# Antibody substitutions against an Aeromonas DUF1904 protein

Target, a DUF1904 domain-containing protein from Aeromonas: MPHLRCRAMSQPDVERLSLTLIGELAALLGSDPAHFTLERLESTFVADGWPVHGSPMIEVHWFARSQEQQDAAARLITARVREIVGEGNKIAVLFFALERHAYYSDGAHF

Starting antibody Fv, each chain numbered sequentially: VH: QVQLVQSGAEVKKPGASVKVSCKAFGYTFDFLASHWVRQAPGQGLEWVGWIGLYFGKTNYAQKFQGRVTMTRDTSISTAYMELSRLRSDDTAVYYCARLLLGDPPSYIWGQGTMVTVSS VL: DIQMTQSPSSVSASVGDRVTIACRASESVRRRLNWYQQRPGKAPQLLIYAASNLQSGVPSRFSGSGSGTDFTLTINSLQPEDFATYYCQQDFSFPFTFGGGTKLEIK

Predicted structure:
């Protein structure tokens, strides 16, 4: 089920990320790679009345796992994004845990 | 630089069990999972299953469900596959293959372990 | 289970020839398709991952293409060391299935 949303990353960078990250996250978590999705979101960041450059922000929407698994996933995501974007920006990883009954696929929930 | 060394060849009788080990040597350590793949003599490759090395979660091909158990001991960098209720058609070379973290990703393969099941 | 069908099962070719091997999945695996080379008596080695990406150290005469259900491995300018059996494998969905293999014989 994990659905990843990438903000403030270019299309080529997300394409490069997709070559490694999904397989590695699936292996780390013991999950089927087919259940993972990766989405790039175009975003405009704003501060003090002006557009600003955003820093990479990766949202993970999933069914909750242990804190240890979450920490490991966050470190892996950060490392792979860092390899692509380099130094100079912080990388944020956010986790959004869903109840299984809150996820519907073709009209039926888990 | 990194290699996987598997346990030695085994000869077993039908109905017995076998446990194959796969130990990582060299500079490591971001192996995420260990796959097990077998190859009967003169035949192709067949995926047996997978164990996640961080958290121990497993997934087995349906034909092995109930007969295979995969485990690992992270303190000695070793993964195991145990196959029970052996039949003659389980005769094969059993490979471990580990996913190494990296860009690009890579799989490191062990040398294989011949398991012969005969009376 | 996703069935992987390779063709041909074997091929004979001369050094310098161009060889193409096909792999078909019974349902879409997107681009999660790997190609392995197995020399006699050795473990398989990864050649291509994600349909078209060459693994480090693999000669540029190897290439892969395709997405969805239909994939090809191409060897341009075949060399003597290329005689081996080639396997496709999907790593999209459990169980991670292999094609039946293609044995390449050099004349």
């Amino acid at each position: 089920m994990p659905h990843l949303r990438c903000r403030a990353m270019s299309q080529p960078d997300v394409e490069r990320l997709s070559l490694t990250l999904i397989g590695e996250l699936a292996a780390l978590l013991g999950s089927d790679p087919a259940h993972f999705t990766l989405e790039r979101l175009e975003s405009t960041f704003v501060a003090d009345g002006w557009p600003v450059h955003g820093s990479p922000m990766i949202e993970v929407h999933w069914f909750a796992r242990s804190q240890e698994q979450q920490d490991a996933a966050a470190r892996l995501i950060t490392a792979r994004v860092r390899e692509i974007v380099g130094e100079g920006n912080k990388i944020a990883v956010l986790f959004f845990a869903l109840e299984r009954h809150a996820y519907y696929s073709d009209g039926a929930h888990f | 630089q990194v290699q996987l060394v598997q346990s030695g060849a085994e000869v077993k009788k039908p109905g017995a069990s076998v446990k194959v080990s796969c130990k990582a040597f060299g500079y490591t350590f971001d192996f995420l999972a260990s796959h097990w793949v077998r190859q009967a003599p003169g035949q192709g490759l067949e995926w047996v299953g997978w164990i996640g090395l961080y958290f121990g979660k497993t997934n087995y091909a349906q034909k092995f469900q109930g007969r295979v158990t995969m485990t690992r001991d992270t303190s000695i960098s070793t993964a195991y596959m145990e196959l029970s209720r052996l039949r003659s058609d389980d005769t094969a070379v059993y490979y471990c293959a580990r996913l190494l973290l990296g860009d690009p990703p890579s799989y490191i393969w062990g040398q294989g372990t011949m398991v012969t099941v005969s009376s | 289970d996703i069935q992987m069908t390779q063709s041909p099962s074997s091929v004979s070719a001369s050094v310098g020839d161009r060889v193409t091997i096909a792999c078909r999945a019974s349902e879409s695996v997107r681009r999660r398709l790997n190609w392995y080379q197995q020399r006699p008596g050795k473990a398989p080695q990864l050649l291509i991952y994600a349909a078209s990406n060459l693994q480090s150290g693999v000669p540029s005469r190897f290439s892969g293409s395709g997405s969805g259900t239909d994939f090809t491995l191409t060897i341009n300018s075949l060399q003597p060391e290329d005689f081996a059996t080639y396997y496709c494998q999907q790593d999209f969905s459990f169980p991670f299935t292999f094609g039946g293999g293609t044995k390449l014989e050099i004349k």

Every structure and effect on binding here is a computed prediction, not a measurement.

## Around target L28

Problem: Heavy-chain F55 rests against target L28, E68, Q69 and A72; light-chain R32 grazes target G23 and P33. Is the F55S/R32L mutant a stronger or weaker binder than the start?

Solution: Far weaker, by prediction, with no reliable pose. Serine probably cannot cover the same helical surface, though R32L may contribute.

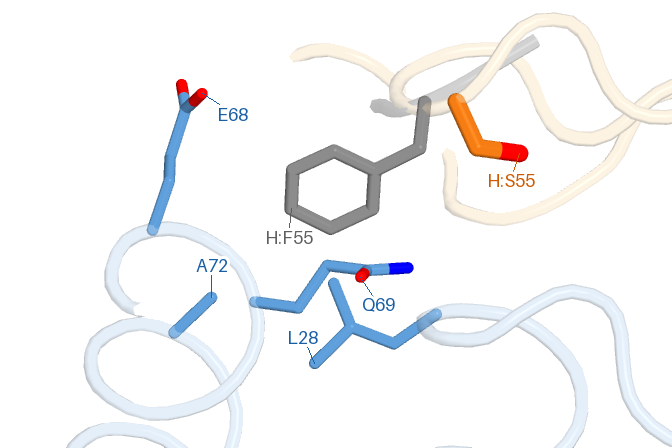
Heavy-chain F55S overlaid on the earlier pose (old side chain gray, new orange), with target L28, E68, Q69 and A72 in blue. Throughout, dashed lines are the polar contacts of just the one model drawn; some don't hold up in repeat predictions, and the text doesn't count them.

Problem: Heavy-chain F55 covers that patch, and heavy-chain K57 meets target G30. Does F55H with K57N undermine the working design?

Solution: Yes, predicted binding falls sharply, and placement becomes uncertain. Histidine may be too polar despite its ring, but its effect is not isolated.

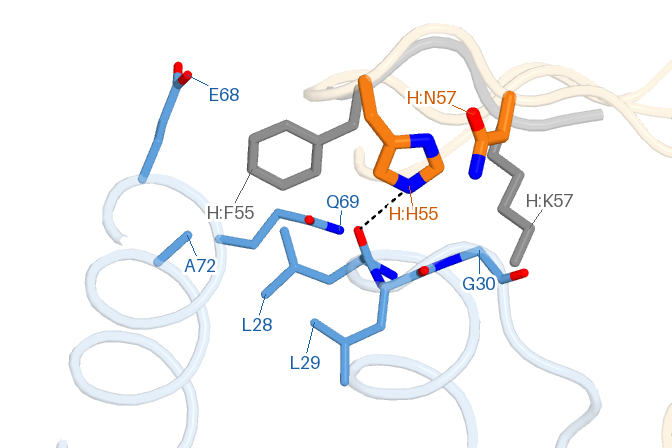
Heavy-chain F55H and K57N, with target L28, G30 and A72.

## The CDR3 loops and their neighbours

Problem: Heavy-chain L101 contacts target E24; light-chain F94 contacts target S31 and D32. Is L101R with F94L deleterious?

Solution: No, it is predicted to be advantageous, and both substitutions stay. Heavy-chain R101 reaches target L76. Light-chain L94 retains a backbone hydrogen bond to target D32, while light-chain S93 loses its bond there. Either substitution could supply the gain.

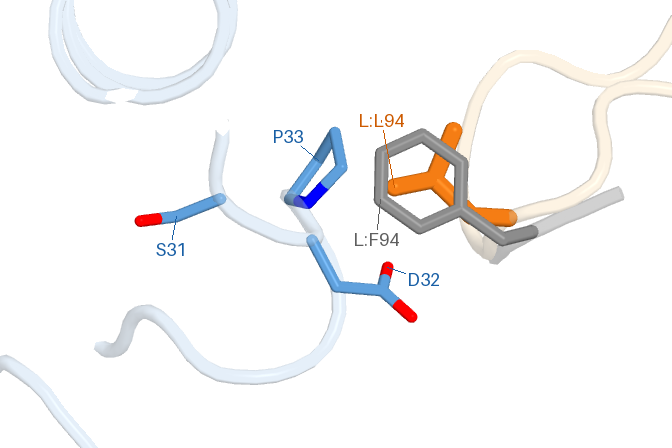
Light-chain F94L, with target S31, D32 and P33.

Problem: Heavy-chain L99 brushes target G23 and A27. Does L99Q make a weaker binder?

Solution: No, a stronger one is predicted, and L99Q joins the working design. Glutamine adds only a faint contact with target E24, too little to explain the gain.

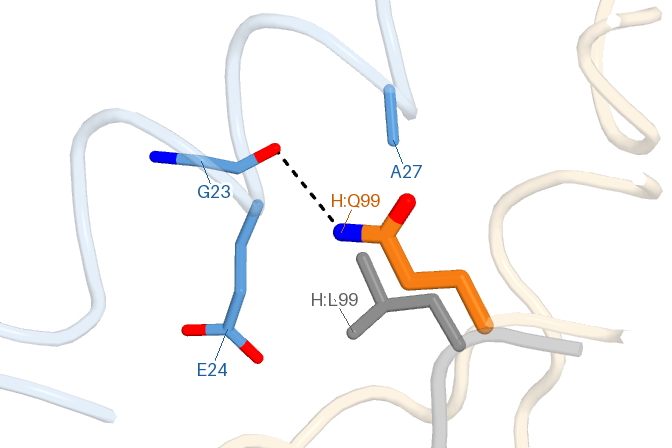
Heavy-chain L99Q, with target G23, E24 and A27.

Problem: Heavy-chain N59 skims target G30; light-chain R32 skims target I22, G23 and P33. Does N59W with R32K weaken or strengthen the grip?

Solution: It weakens the modelled grip. Tryptophan gains no contact and lysine holds none steadily, although light-chain L94 gains target P33. Unused bulk or the missing arginine may be responsible.

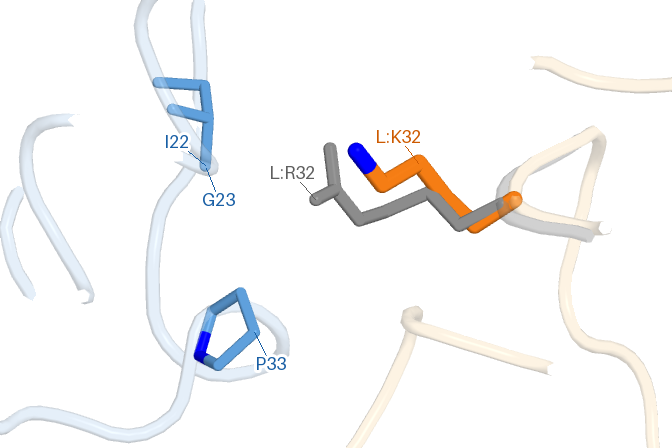
Light-chain R32K, with target I22, G23 and P33.

Problem: Heavy-chain P105 grazes target T20; light-chain L94 bonds to target D32. Any binding penalty from P105M with L94Y?

Solution: Yes, a predicted penalty. Methionine meets target T20, and tyrosine covers target S31 to P33, bonding to the S31 backbone. Losing the D32 bond and several heavy-chain contacts may outweigh these additions.

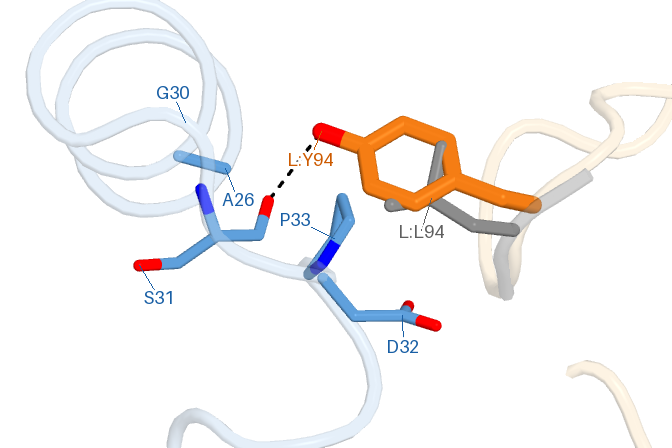
Light-chain L94Y, with target S31, D32 and P33.

## The target helices and the D32 loop

Problem: Heavy-chain A33 and G52 both lightly touch target A27. Is the A33L/G52Y mutant stronger or weaker than the working design?

Solution: Far weaker in the prediction, without a dependable pose. There is probably too little room beside this helix for one or both larger side chains.

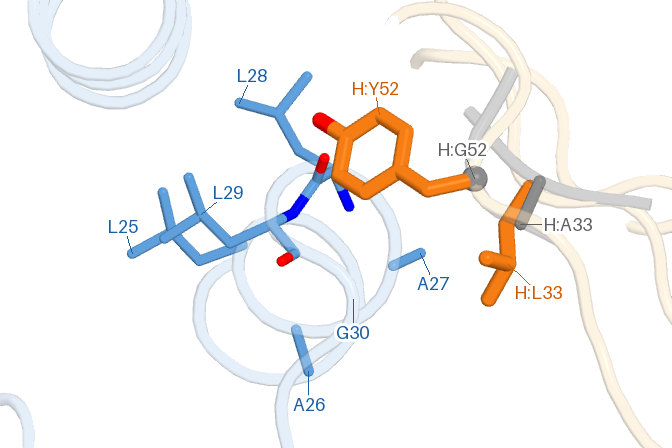
Heavy-chain G52Y and A33L overlaid on the earlier pose, with target L25 through G30.

Problem: Heavy-chain R101 touches target L76 and bonds to the target R75 backbone, near R80. Does R101D undermine the working design?

Solution: Yes, severely, as modelled, and no clear pose emerges. Although target R80 is positive, nearby target E24 and E83 may repel aspartate.

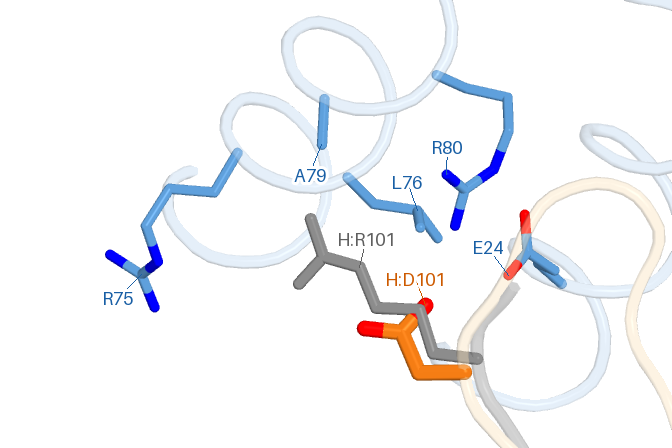
Heavy-chain R101D overlaid on the earlier pose, with target E24, L76 and R80.

Problem: Heavy-chain Q99 brushes target G23, E24 and A27; light-chain F92, L94 and F96 contact target A34, D32 and P33 respectively. Is combining Q99D, F92Y, L94N and F96L deleterious?

Solution: Yes, highly so for predicted binding, leaving placement unresolved. The hold on the target loop may suffer, but no single substitution can be blamed.

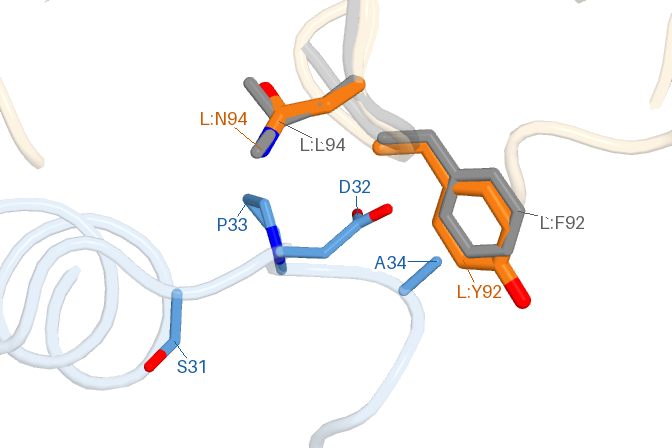
Light-chain L94N and F92Y overlaid on the earlier pose, with target S31 through A34.

Problem: Heavy-chain W50 covers target A26 and A27, heavy-chain F55 covers the target L28 patch, heavy-chain D103 salt-bridges target R16, and light-chain F96 meets target P33. Do W50S, F55N, D103G and F96T make a weaker binder?

Solution: Yes, a much weaker one is predicted, with no trustworthy pose. Removing three aromatic rings probably strips away much of the nonpolar contact.

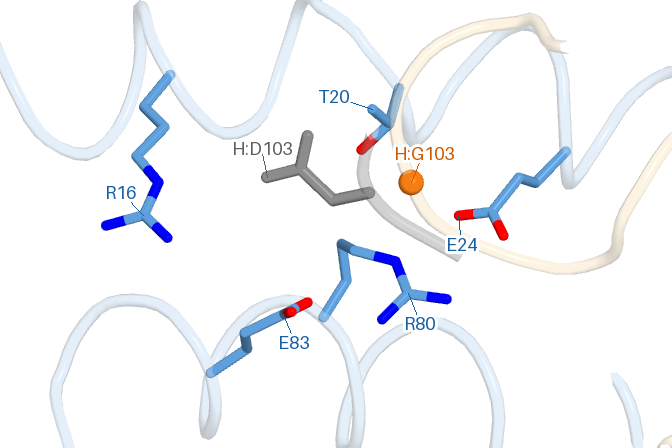
Heavy-chain D103G overlaid on the earlier pose, with target R16, T20 and E83.

Problem: Heavy-chain K57 skims target L29, G30 and Q69; heavy-chain D103 pairs with target R16 near E83; heavy-chain P105 grazes target T20; light-chain L94 contacts target D32. Do K57L, D103G, P105G and L94S weaken or strengthen the grip?

Solution: They strengthen the predicted grip, and all four are kept. Leucine settles against target L29 and G30, serine adds a hydrogen bond to target D32, and heavy-chain F31 gains target L28 and L76. The glycines make little contact. Better packing, the extra bond and less repulsion from target E83 may together outweigh the lost salt bridge.

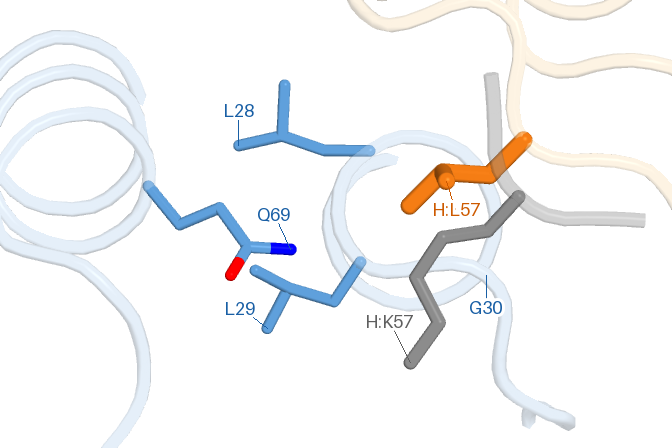
Heavy-chain K57L, with target L29, G30 and Q69.

## Along target A72 to E83

Problem: Heavy-chain F31 lies against target L28, R75 and L76. Any binding penalty from F31Y?

Solution: None is predicted, and no bonus either, so phenylalanine stays. Tyrosine still meets target L28 and L76, suggesting that either ring serves.

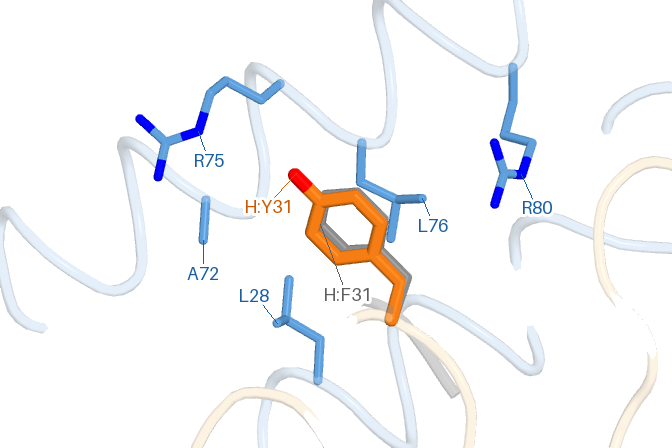
Heavy-chain F31Y, with target L28, R75 and L76.

Problem: Heavy-chain R101 now salt-bridges target E83 and touches target R80. Is the R101F mutant stronger or weaker?

Solution: Neither; it is modelled about on par, and arginine stays. Phenylalanine contacts target L76 and R80, while heavy-chain F31 loses contacts. New packing and hydrogen bonds nearby may offset those losses and the missing salt bridge.

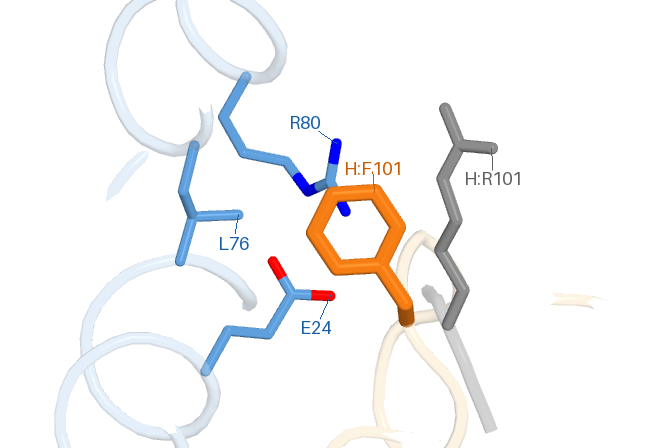
Heavy-chain R101F, the old binder overlaid on the new pose, with target E24, L76 and R80.

Problem: Heavy-chain Y54 touches target L28 and A72 and hydrogen-bonds to target R75. Does Y54T undermine the working design?

Solution: No, predicted binding keeps pace, though tyrosine stays. Threonine retains only target L28; new contacts from heavy-chain L32 and G102 to target E24 may compensate.

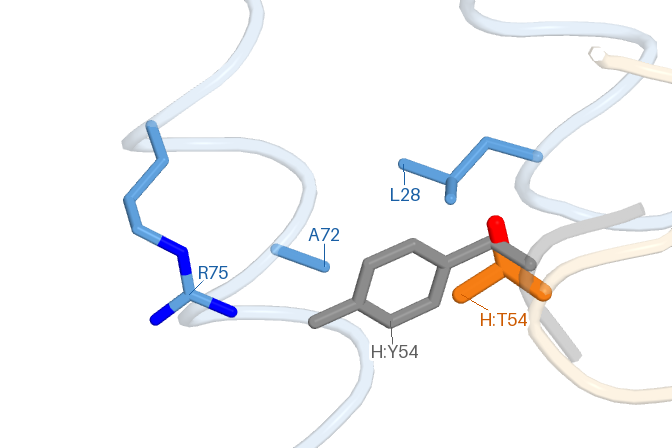
Heavy-chain Y54T, with target L28, A72 and R75.

Problem: Heavy-chain Y54 has those same partners, heavy-chain L57 covers target L29 and G30, heavy-chain Q99 has no steady partner, and light-chain A50 grazes target L19. Is combining Y54E, L57E, Q99T and A50L deleterious?

Solution: Yes, predicted binding declines. Heavy-chain E54 keeps target L28, heavy-chain E57 bonds to target Q69, and light-chain L50 meets target L19. Two acids beside the target's leucines may be costly, though neither is tested alone.

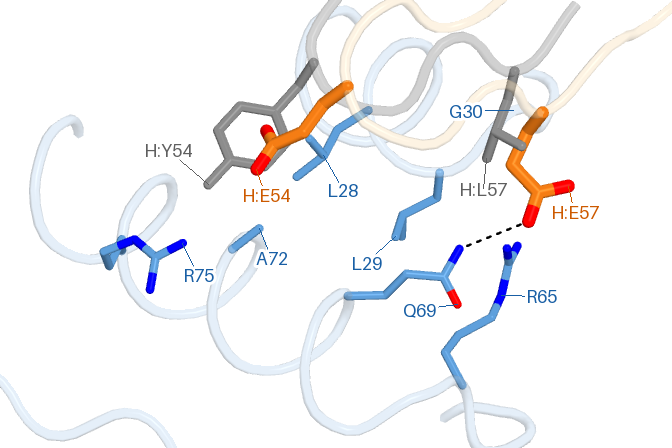
Heavy-chain L57E and Y54E, with target L28, L29, Q69 and R75.

## The heavy-chain CDR3 tip and light-chain loops

Problem: Heavy-chain G103 just reaches target T20. Does G103Y make a weaker binder?

Solution: No, computed binding is essentially unchanged, and glycine stays. Tyrosine finds no steady target partner, so it probably points away.

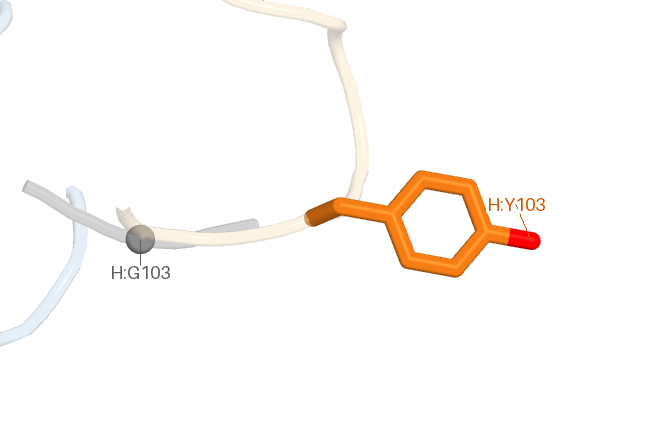
Heavy-chain G103Y, the old binder overlaid on the new pose, with no target residue close enough to draw.

Problem: Heavy-chain R101 contacts target R80 and E83. Does R101Q weaken or strengthen the grip?

Solution: Neither; the expected grip is much the same, and arginine stays. Glutamine makes no lasting contact, suggesting that arginine's attraction to target E83 and repulsion from target R80 roughly cancel.

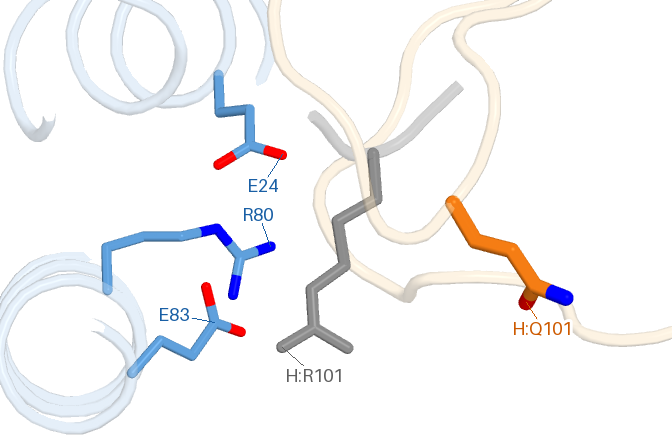
Heavy-chain R101Q, with target E24, R80 and E83.

Problem: Heavy-chain R101 pairs with target E83. Light-chain R32 meets target P33, light-chain S93 brushes target D32 and A34, and light-chain S94 bonds to target D32. Any penalty from R101K, R32Y, S93G and S94T together?

Solution: Yes, a predicted penalty. Tyrosine and threonine preserve the old contacts, glycine still brushes the loop, and lysine only skims the target. Light-chain R30 loses its bonds to the target P33 and F36 backbone, which may explain the decline.

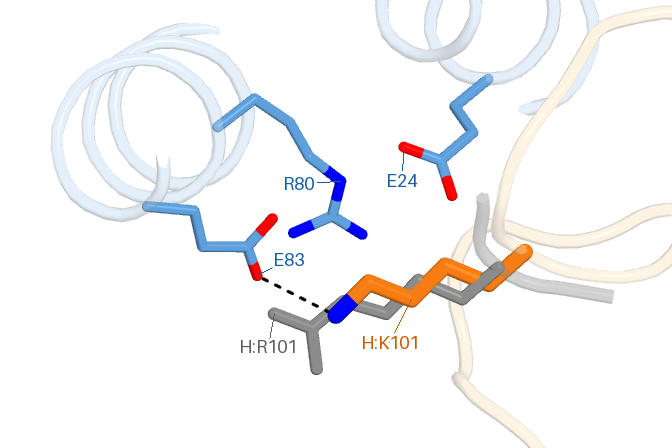
Heavy-chain R101K, with target E24, R80 and E83.

## The whole interface

The best design is predicted to bind far better than the start. It carries heavy-chain K57L, L99Q, L101R, D103G and P105G, plus light-chain F94S.

Its sequence: VH: QVQLVQSGAEVKKPGASVKVSCKAFGYTFDFLASHWVRQAPGQGLEWVGWIGLYFGLTNYAQKFQGRVTMTRDTSISTAYMELSRLRSDDTAVYYCARQLRGGPGSYIWGQGTMVTVSS VL: DIQMTQSPSSVSASVGDRVTIACRASESVRRRLNWYQQRPGKAPQLLIYAASNLQSGVPSRFSGSGSGTDFTLTINSLQPEDFATYYCQQDFSSPFTFGGGTKLEIK

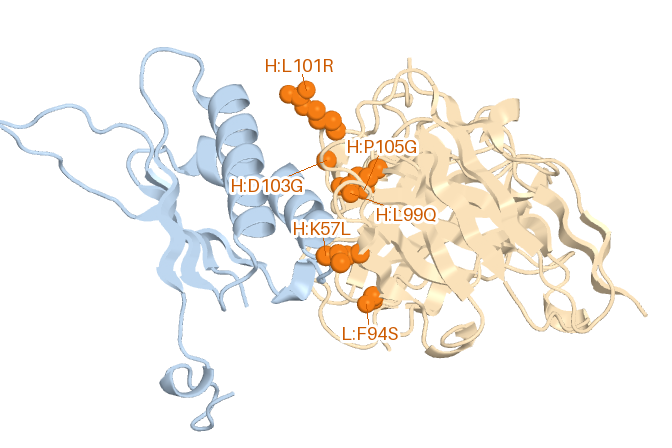
The final complex, target pale blue and binder pale orange, with side chains that differ from the start as orange spheres.

The predictions favor nonpolar cover over target A26 to G30, with aromatic heavy-chain W50 and F55 beside heavy-chain L57, and small residues at heavy-chain 33 and 52. Around target D32 to F36, they favor aromatic light-chain F92 and F96, with hydrogen bonds from light-chain S94 and R30. These preferences rest on contacts and combined substitutions; only heavy-chain L99Q shows a gain alone.

Heavy-chain 31 accepts phenylalanine or tyrosine, 54 tyrosine or threonine, 101 arginine, phenylalanine or glutamine, and 103 glycine or tyrosine. The predictions disfavor aspartate at heavy-chain 101 and, less certainly, polar replacements for heavy-chain F55, bulk at heavy-chain 33 and 52, paired acids at heavy-chain 54 and 57, and replacing light-chain R32.